Side-chain replacements in a minibinder against a dienelactone hydrolase domain-containing protein

The target was a dienelactone hydrolase domain-containing protein from Actinomycetes, possibly a single domain of it.

Target sequence: MPTTTLRIPTPDGQADAFAAFPDGGGRHPGVLLYADAFGIRPVLREMARELAGHGYYVLVPNFFYRHGPAPLIELPEHIGEEVRPEIVGQLMPLIEAHTTERILRDADAYLRFLTTRPEVGAGPVGVIGYCIGGLLAMRTAAAHPGQVAAVAEFHGPWSPTGPTACTASSPRSPPRSTSATPKPT

Starting 67-residue minibinder: MLKLNEKMAQDFAKLGRKIAEKEGAEVVRSISIYDKDGNEISTMEFAEKEGSPVQTLRIILFKQDDQ

Predicted complex (target, then binder):
């Protein structure tokens, strides 16, 4: 799968980004992929390539671009339990600074950039995200329902190179669902 | 023919399944697909060792008018 690095213009600056897309030219449906708090790294690039293999142009922005290009901090190849609290502690101020206003302003810019790529066809896009990226994905879809065909989020720890803790902070129970049926809200 | 939203949901689910196979079943416990109103369309659960970390993948389809 072809890959490239890009810079996405936003009202607040430029977001460095990774893109992966199918071989052989033509236009493809777009997918906006939000990373976790650890940002663009080999496992996220691999996932973008996997999606591109299904026929998508996949764009992965550094949504912490206001603080510098990715990677924002030095990350070990494996983010195990021993180092994870320190790394999360370094990233928490960036997460807290990423206000709803910034999230929505950036999402608008990311979608405009994605849908104007020469490799991206007309029509709505997909949005997917991990942990904090799942929140960004849901907010992006809610703000642009006419531009989004599907949104997906991963919950819980996940990483091929180490555990990615989503703070499993969805203690809300659906009012009348069966115990085996989760509800999106 | 599959509408774009349904195709994307299936492809996102395939990504989740491939990740589970690569890292073992302990990485992705379930994959659930919902319509935009919160109604469950489909859920797939994977067998997993007790005590392993559990992840879920939630996919929400937006309505598509005559695409």
């Amino acid at each position: 799968m072809p890959t490239t690095t890009l810079r996405i213009p936003t009202p607040d600056g430029q977001a460095d980004a990774f893109a992966a897309f199918p071989d052989g030219g033509g236009r493809h449906p777009g997918v906006l992929l939000y990373a976790d708090a650890f940002g663009i790294r080999p496992v996220l690039r691999e996932m973008a390539r996997e999606l591109a293999g299904h026929g998508y142009y996949v764009l992965v922005p550094n949504f912490f671009y206001r603080h510098g290009p990715a990677p924002l901090i030095e990350l070990p190849e494996h983010i195990g339990e021993e180092v994870r609290p320190e790394i999360v502690g370094q990233l928490m101020p960036l997460i807290e600074a990423h206000t709803t206003e910034r999230i929505l302003r950036d999402a608008d810019a990311y979608l405009r950039f994605l849908t104007t790529r020469p490799e991206v066809g007309a029509g709505p896009v997909g949005v997917i995200g991990y942990c904090i990226g799942g929140l960004l994905a849901m907010r992006t879809a809610a703000a642009h329902p006419g531009q989004v065909a599907a949104v997906a989020e991963f919950h819980g720890p996940w990483s091929p190179t180490g555990p990615t803790a989503c703070t499993a902070s969805s203690p809300r129970s659906p009012p009348r669902s069966t115990s085996a049926t989760p509800k999106p809200t | 023919m599959l509408k774009l939203n349904e195709k994307m949901a299936q492809d996102f689910a395939k990504l989740g399944r491939k990740i589970a196979e690569k890292e073992g079943a302990e990485v992705v416990r379930s994959i659930s697909i919902y319509d935009k109103d919160g109604n469950e369309i489909s859920t797939m659960e994977f067998a997993e060792k007790e005590g392993s970390p559990v992840q879920t993948l939630r996919i929400i389809l937006f309505k598509q008018d005559d695409q």

All structures and binding effects described here were predicted, not measured.

The variant V27L+Q55P ranked about level with the starting design, which remained the incumbent. Binder Q55, on the third strand, had rested against target G156 and W158; in a shifted pose, proline kept G156 and exchanged W158 for P157. L27, on the first strand, only grazed target F154, where valine had made no steady contact.

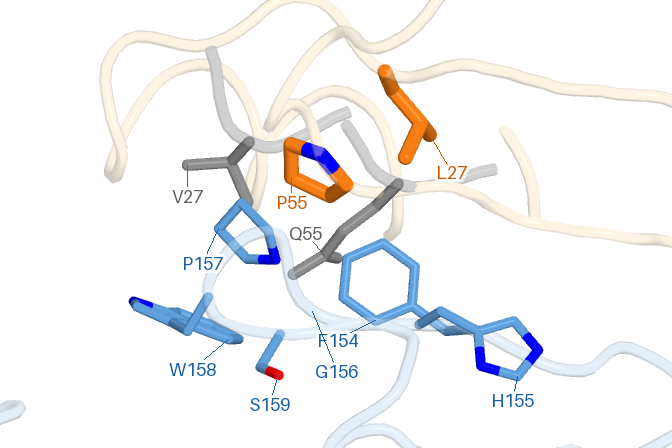
Q55P and V27L near target F154 to S159, with old side chains in gray, new ones in orange and target residues in blue. Throughout, dashed lines are the polar contacts of just the one model drawn; the text counts only contacts that most of the models share.

Q55I+L61V was superior by the score and became the incumbent. I55 gave up the glutamine's packing and lightly touched target Y130, H155, G156 and P157, while V61, like leucine, merely brushed target A149 and A150. The pose shifted, and binder L15 gained target F154. Both new residues are β-branched and favor strands, which may have helped, although neither was tested alone.

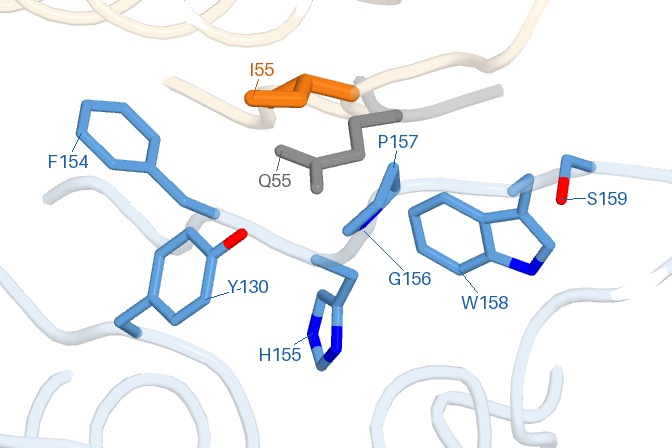
Q55I beside target Y130 and F154 to S159.

D11E+E40R underperformed in silico. On the binder's first helix, D11 had hydrogen-bonded to target H54 and Y56. Glutamate still lay against both but formed neither bond, and binder K7 lost its bond to the H54 backbone. The extra methylene probably misplaced the carboxylate. Loop position 40 had no steady target contact with either residue.

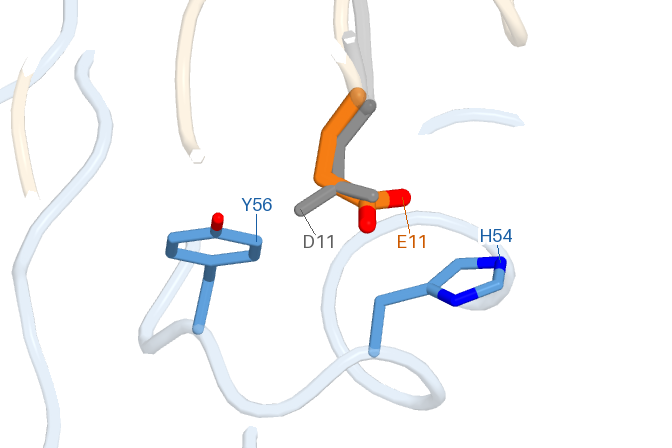
D11E with target H54 and Y56.

N5W+F12M was expected to be a weaker binder than the incumbent. Binder F12 had filled a hydrophobic patch extending from target V31 and L51 to G126, I128 and A150 to A152. Methionine, in a shifted pose, no longer reached V31 or L51. On the same helix, W5 contacted only target A149, as asparagine had, so its bulk found no new partner. Either replacement could have been responsible.

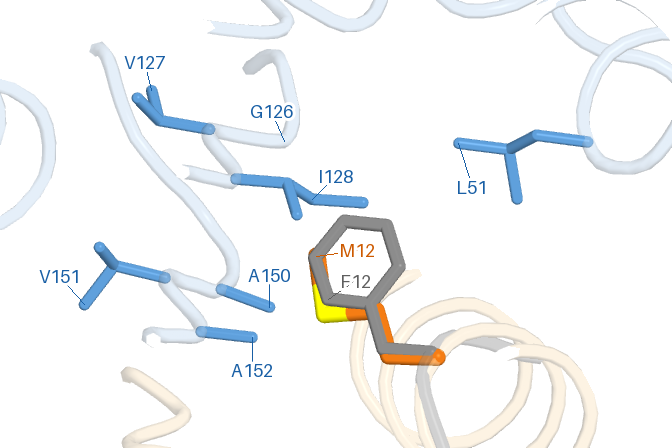
F12M among target L51, G126 to I128 and A150 to A152.

Y34R+R58D left the ranking essentially unchanged and was not retained. On the binder's third strand, D58 kept the backbone hydrogen bond to target E153, but lost the arginine's packing on M138 and turned its salt bridge with E153 into a like-charge approach. R34, on the first strand, lost the tyrosine's contact with target P174. Binder M8 gained target A149 and A150, but the contacts did not clearly explain why the losses were tolerated.

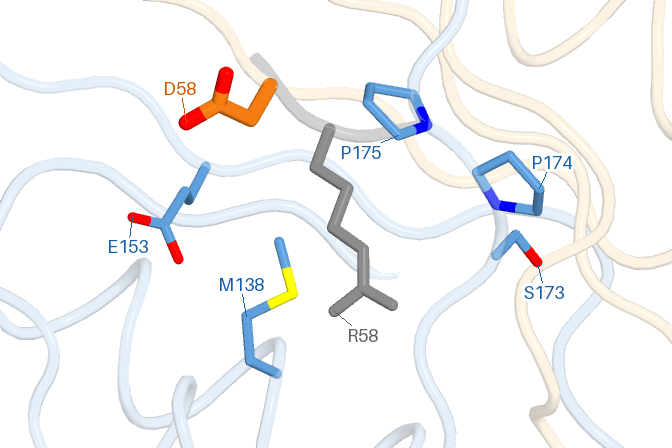
R58D with target M138, E153 and S173 to P175.

F12I+R29Y ranked higher and was carried forward. The smaller I12 kept target I128 and A152 and added F154, but gave up the rest of the phenylalanine's patch. Binder M8 gained target A149 and A150, and binder P53 gained target P157. Position 29, on the first strand, had no steady target contact before or after. Tyrosine may have suited the binder's own sheet, but the source of the improvement was unresolved.

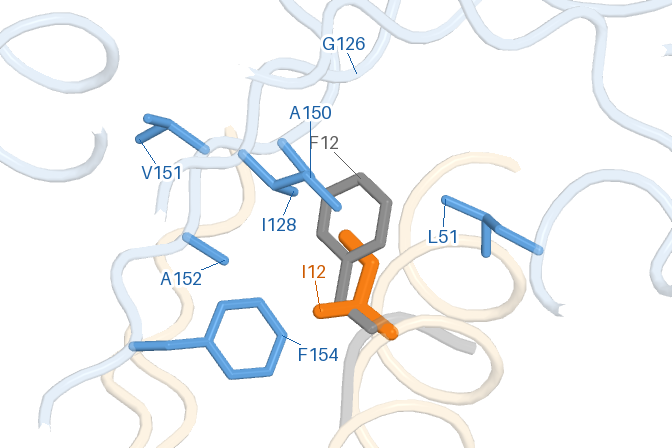
F12I among target L51, G126, I128, A150 to A152 and F154.

L57A+V61N was predicted to destabilize the complex substantially. A57 still touched target F154, although a methyl group can bury much less of an aromatic ring than leucine can. N61 only skimmed target A149 and A150, as valine had, and binder F62 lost target A141. Removing hydrophobic bulk at both positions plausibly weakened the third strand, which paired with the target's sheet.

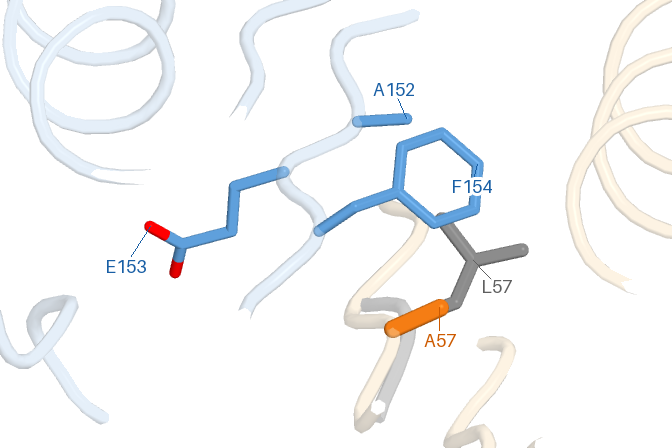
L57A opposite target A152, E153 and F154.

D37Y+P53E was inferior by the score. Both positions lay in binder loops. D37 had marginally touched target S177, whereas tyrosine made no steady contact, and E53 packed against target P157 as proline had. These small differences explained little, though losing proline may have loosened the loop preceding the third strand.

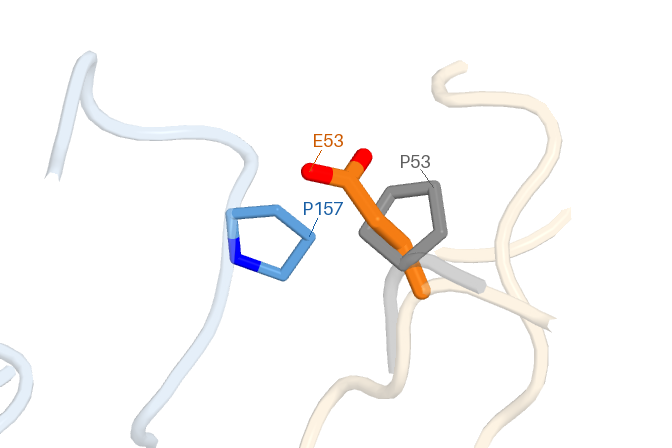
P53E next to target P157.

I12F+V61L+F62Y outperformed the incumbent in silico and replaced it. The restored F12 again spanned the patch from target V31 and L51 to A152, now including V127. L61 remained peripheral. Y62 kept the phenylalanine's packing on target A141, V148 and A149 and its backbone bond to A149, but lost V151. As the pose shifted, binder K7 bonded to the target H54 backbone, and binder V54 formed a backbone bond with target W158. Fuller packing at position 12 may have contributed, but the earlier gain with isoleucine showed that phenylalanine was not essential.

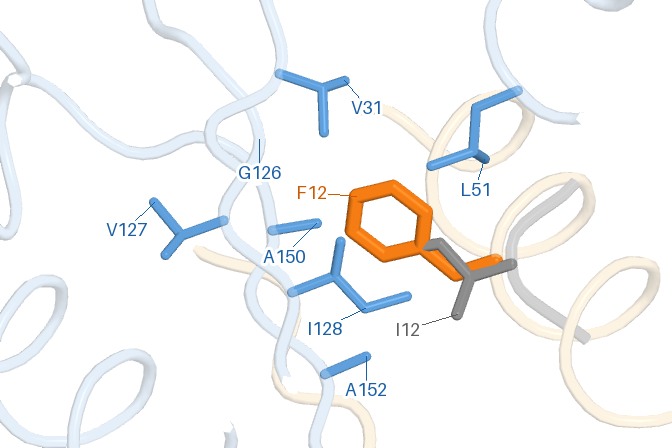
I12F among target V31, L51, G126 to I128, A150 and A152.

F46Y+R58D ranked far lower. D58 again kept the backbone bond to target E153 while losing the salt bridge and the M138 contact, and binder Q64 lost its hold on target P124 and V148. Position 46, on the second strand, had no steady target contact with either residue. Repulsion from E153 was a possible cost, but R58D had been tolerated alongside Y34R, so the large drop may have depended on F46Y or on the changed background.

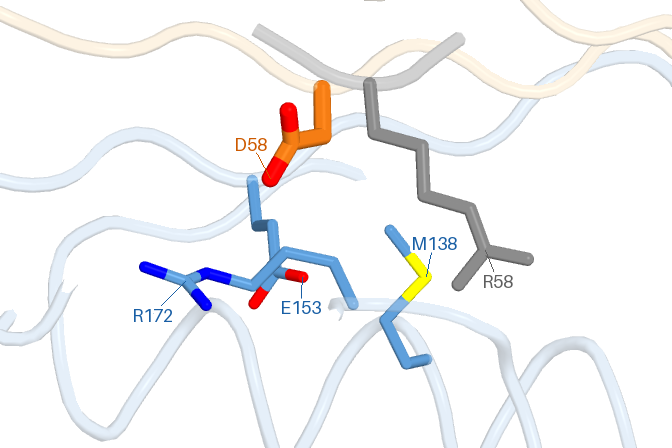
R58D with target M138, E153 and R172.

K7I+E45L was expected to bind more weakly. Isoleucine could not reproduce the hydrogen bond from binder K7 to the target H54 backbone and only grazed target Y56; binder L15 also lost target M47. Position 45, on the second strand, had no steady target contact as glutamate or leucine. The missing bond may have mattered, although F12I+R29Y had improved despite losing it.

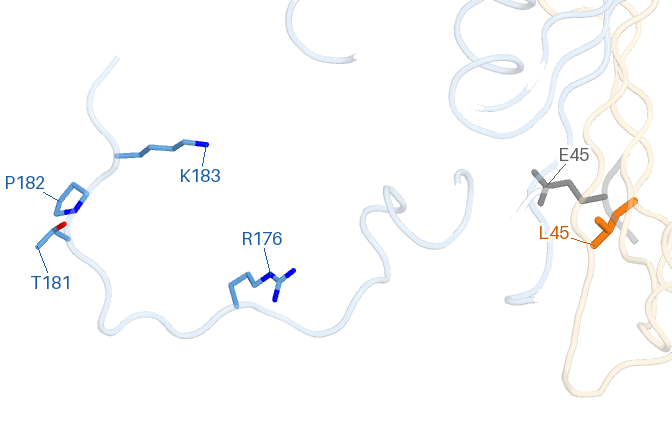
E45L with target R176 and T181 to K183.

D37K+E45F also underperformed in silico. Neither position contacted the target steadily before or after. The pose shifted, however, and the binder's first helix gained contacts at L4 while M8 lost target A150, F12 lost V151 and L15 lost M47. Removing these acidic side chains may have acted indirectly, through the binder's fold or charge.

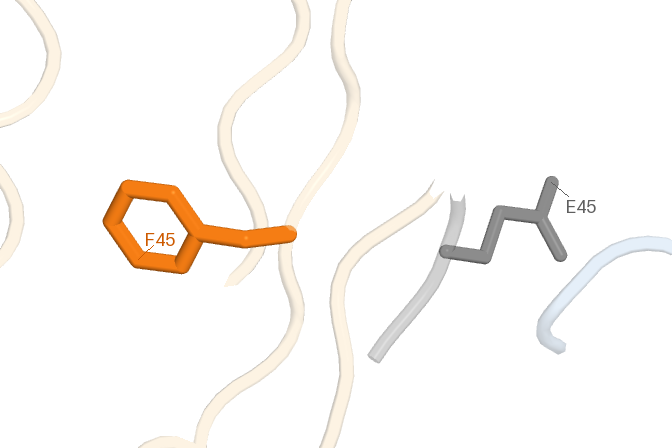
E45F, with the old binder laid onto the new pose and no target residue close enough to be drawn.

F46I+L57I was inferior to the incumbent by the score. I57 still packed on target F154, and position 46 remained without steady target contact. In the shifted pose, binder V54 lost its backbone bond to target W158, and binder E23 and P53 lost target P157 and S159, respectively. Branching at position 57 or reduced bulk at 46 could have altered how the sheet was seated.

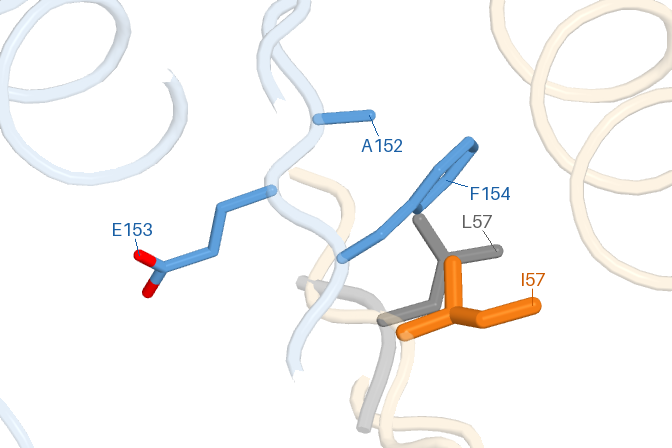
L57I opposite target A152, E153 and F154.

A25L+D65E was predicted to stabilize the complex and became the incumbent. In the loop after the binder's first helix, A25 had hardly reached target P157, whereas leucine packed against it as binder E23 and P53 withdrew from that residue. The pose shifted, E23 hydrogen-bonded to target S159, and binder I55 packed on target Y130. Since loop position 65 had no steady target contact in either form, nonpolar cover of the proline ring was the likelier explanation, though it was not isolated.

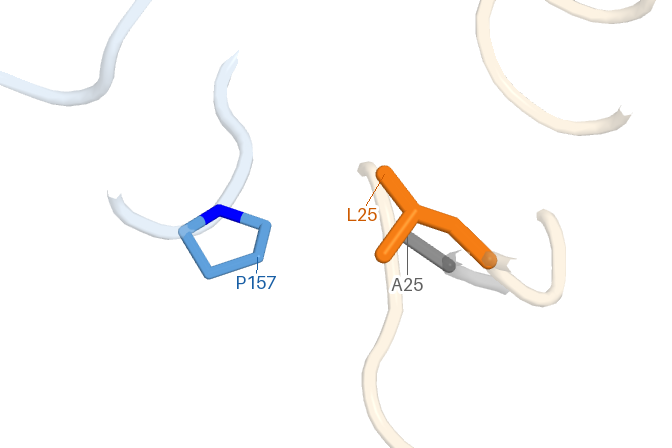
A25L beside target P157.

L4D+L57M ranked lower. Binder L4, at the start of the first helix, had packed on target P29, P124 and A149; aspartate, short and charged, held none of this nonpolar surface. M57 retained target F154, but binder I55 lost target Y130 and G156. The loss of L4 was the most visible cost, although methionine may have shared the responsibility.

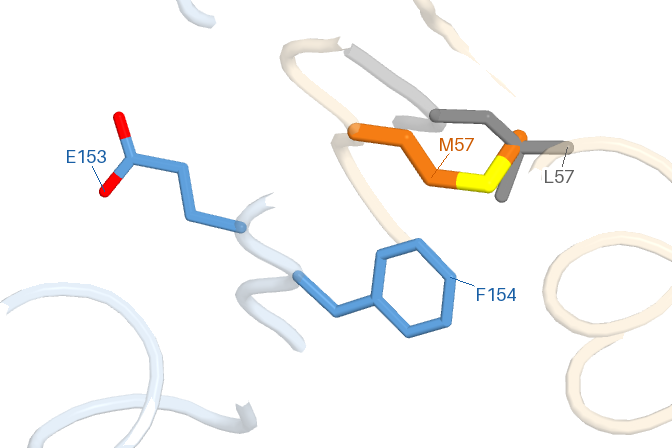
L57M with target E153 and F154.

The best design overall was the incumbent produced by A25L+D65E. It ranked far higher than the start, with a confidently predicted interface, and carried A25L+R29Y+Q55I+F62Y+D65E; positions 12 and 61 had returned to their original residues.

Final sequence: MLKLNEKMAQDFAKLGRKIAEKEGLEVVYSISIYDKDGNEISTMEFAEKEGSPVITLRIILYKQEDQ

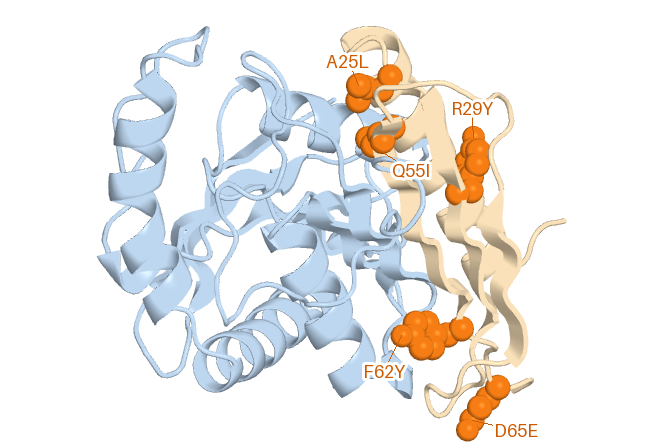
The final complex, with the target in pale blue, the binder in pale orange and side chains that differ from the start as orange spheres.

For this target, the predictions favored a helix lying across a hydrophobic surface, together with a strand extending the target's sheet. On the binder helix, they favored nonpolar residues at L4, M8, L15 and I19, and phenylalanine at 12 for the widest coverage of the patch around target I128 and A152, with isoleucine also workable. Along the polar edge, the preferred arrangement placed binder K7 and the short D11 at target H54 and Y56, with binder K18 paired with target E50.

On the binder strand, T56, R58, I60 and Y62 made backbone bonds to target H155, E153, V151 and A149. The favored side chains were isoleucine at 55 near target Y130, leucine at 57 against F154, arginine at 58 beside E153, a hydrophobic residue at 60 against M138 and an aromatic at 62 near A141. Leucine at binder position 25 suited target P157.

The predictions argued against a charge at binder position 4, a longer acid at 11, any tested substitute for L57 and, less consistently, an acid at 58. Variants altering binder positions 37, 45 or 46 also ranked lower despite little or no target contact there. Because replacements were always tested in combination, each of these preferences remained an inference.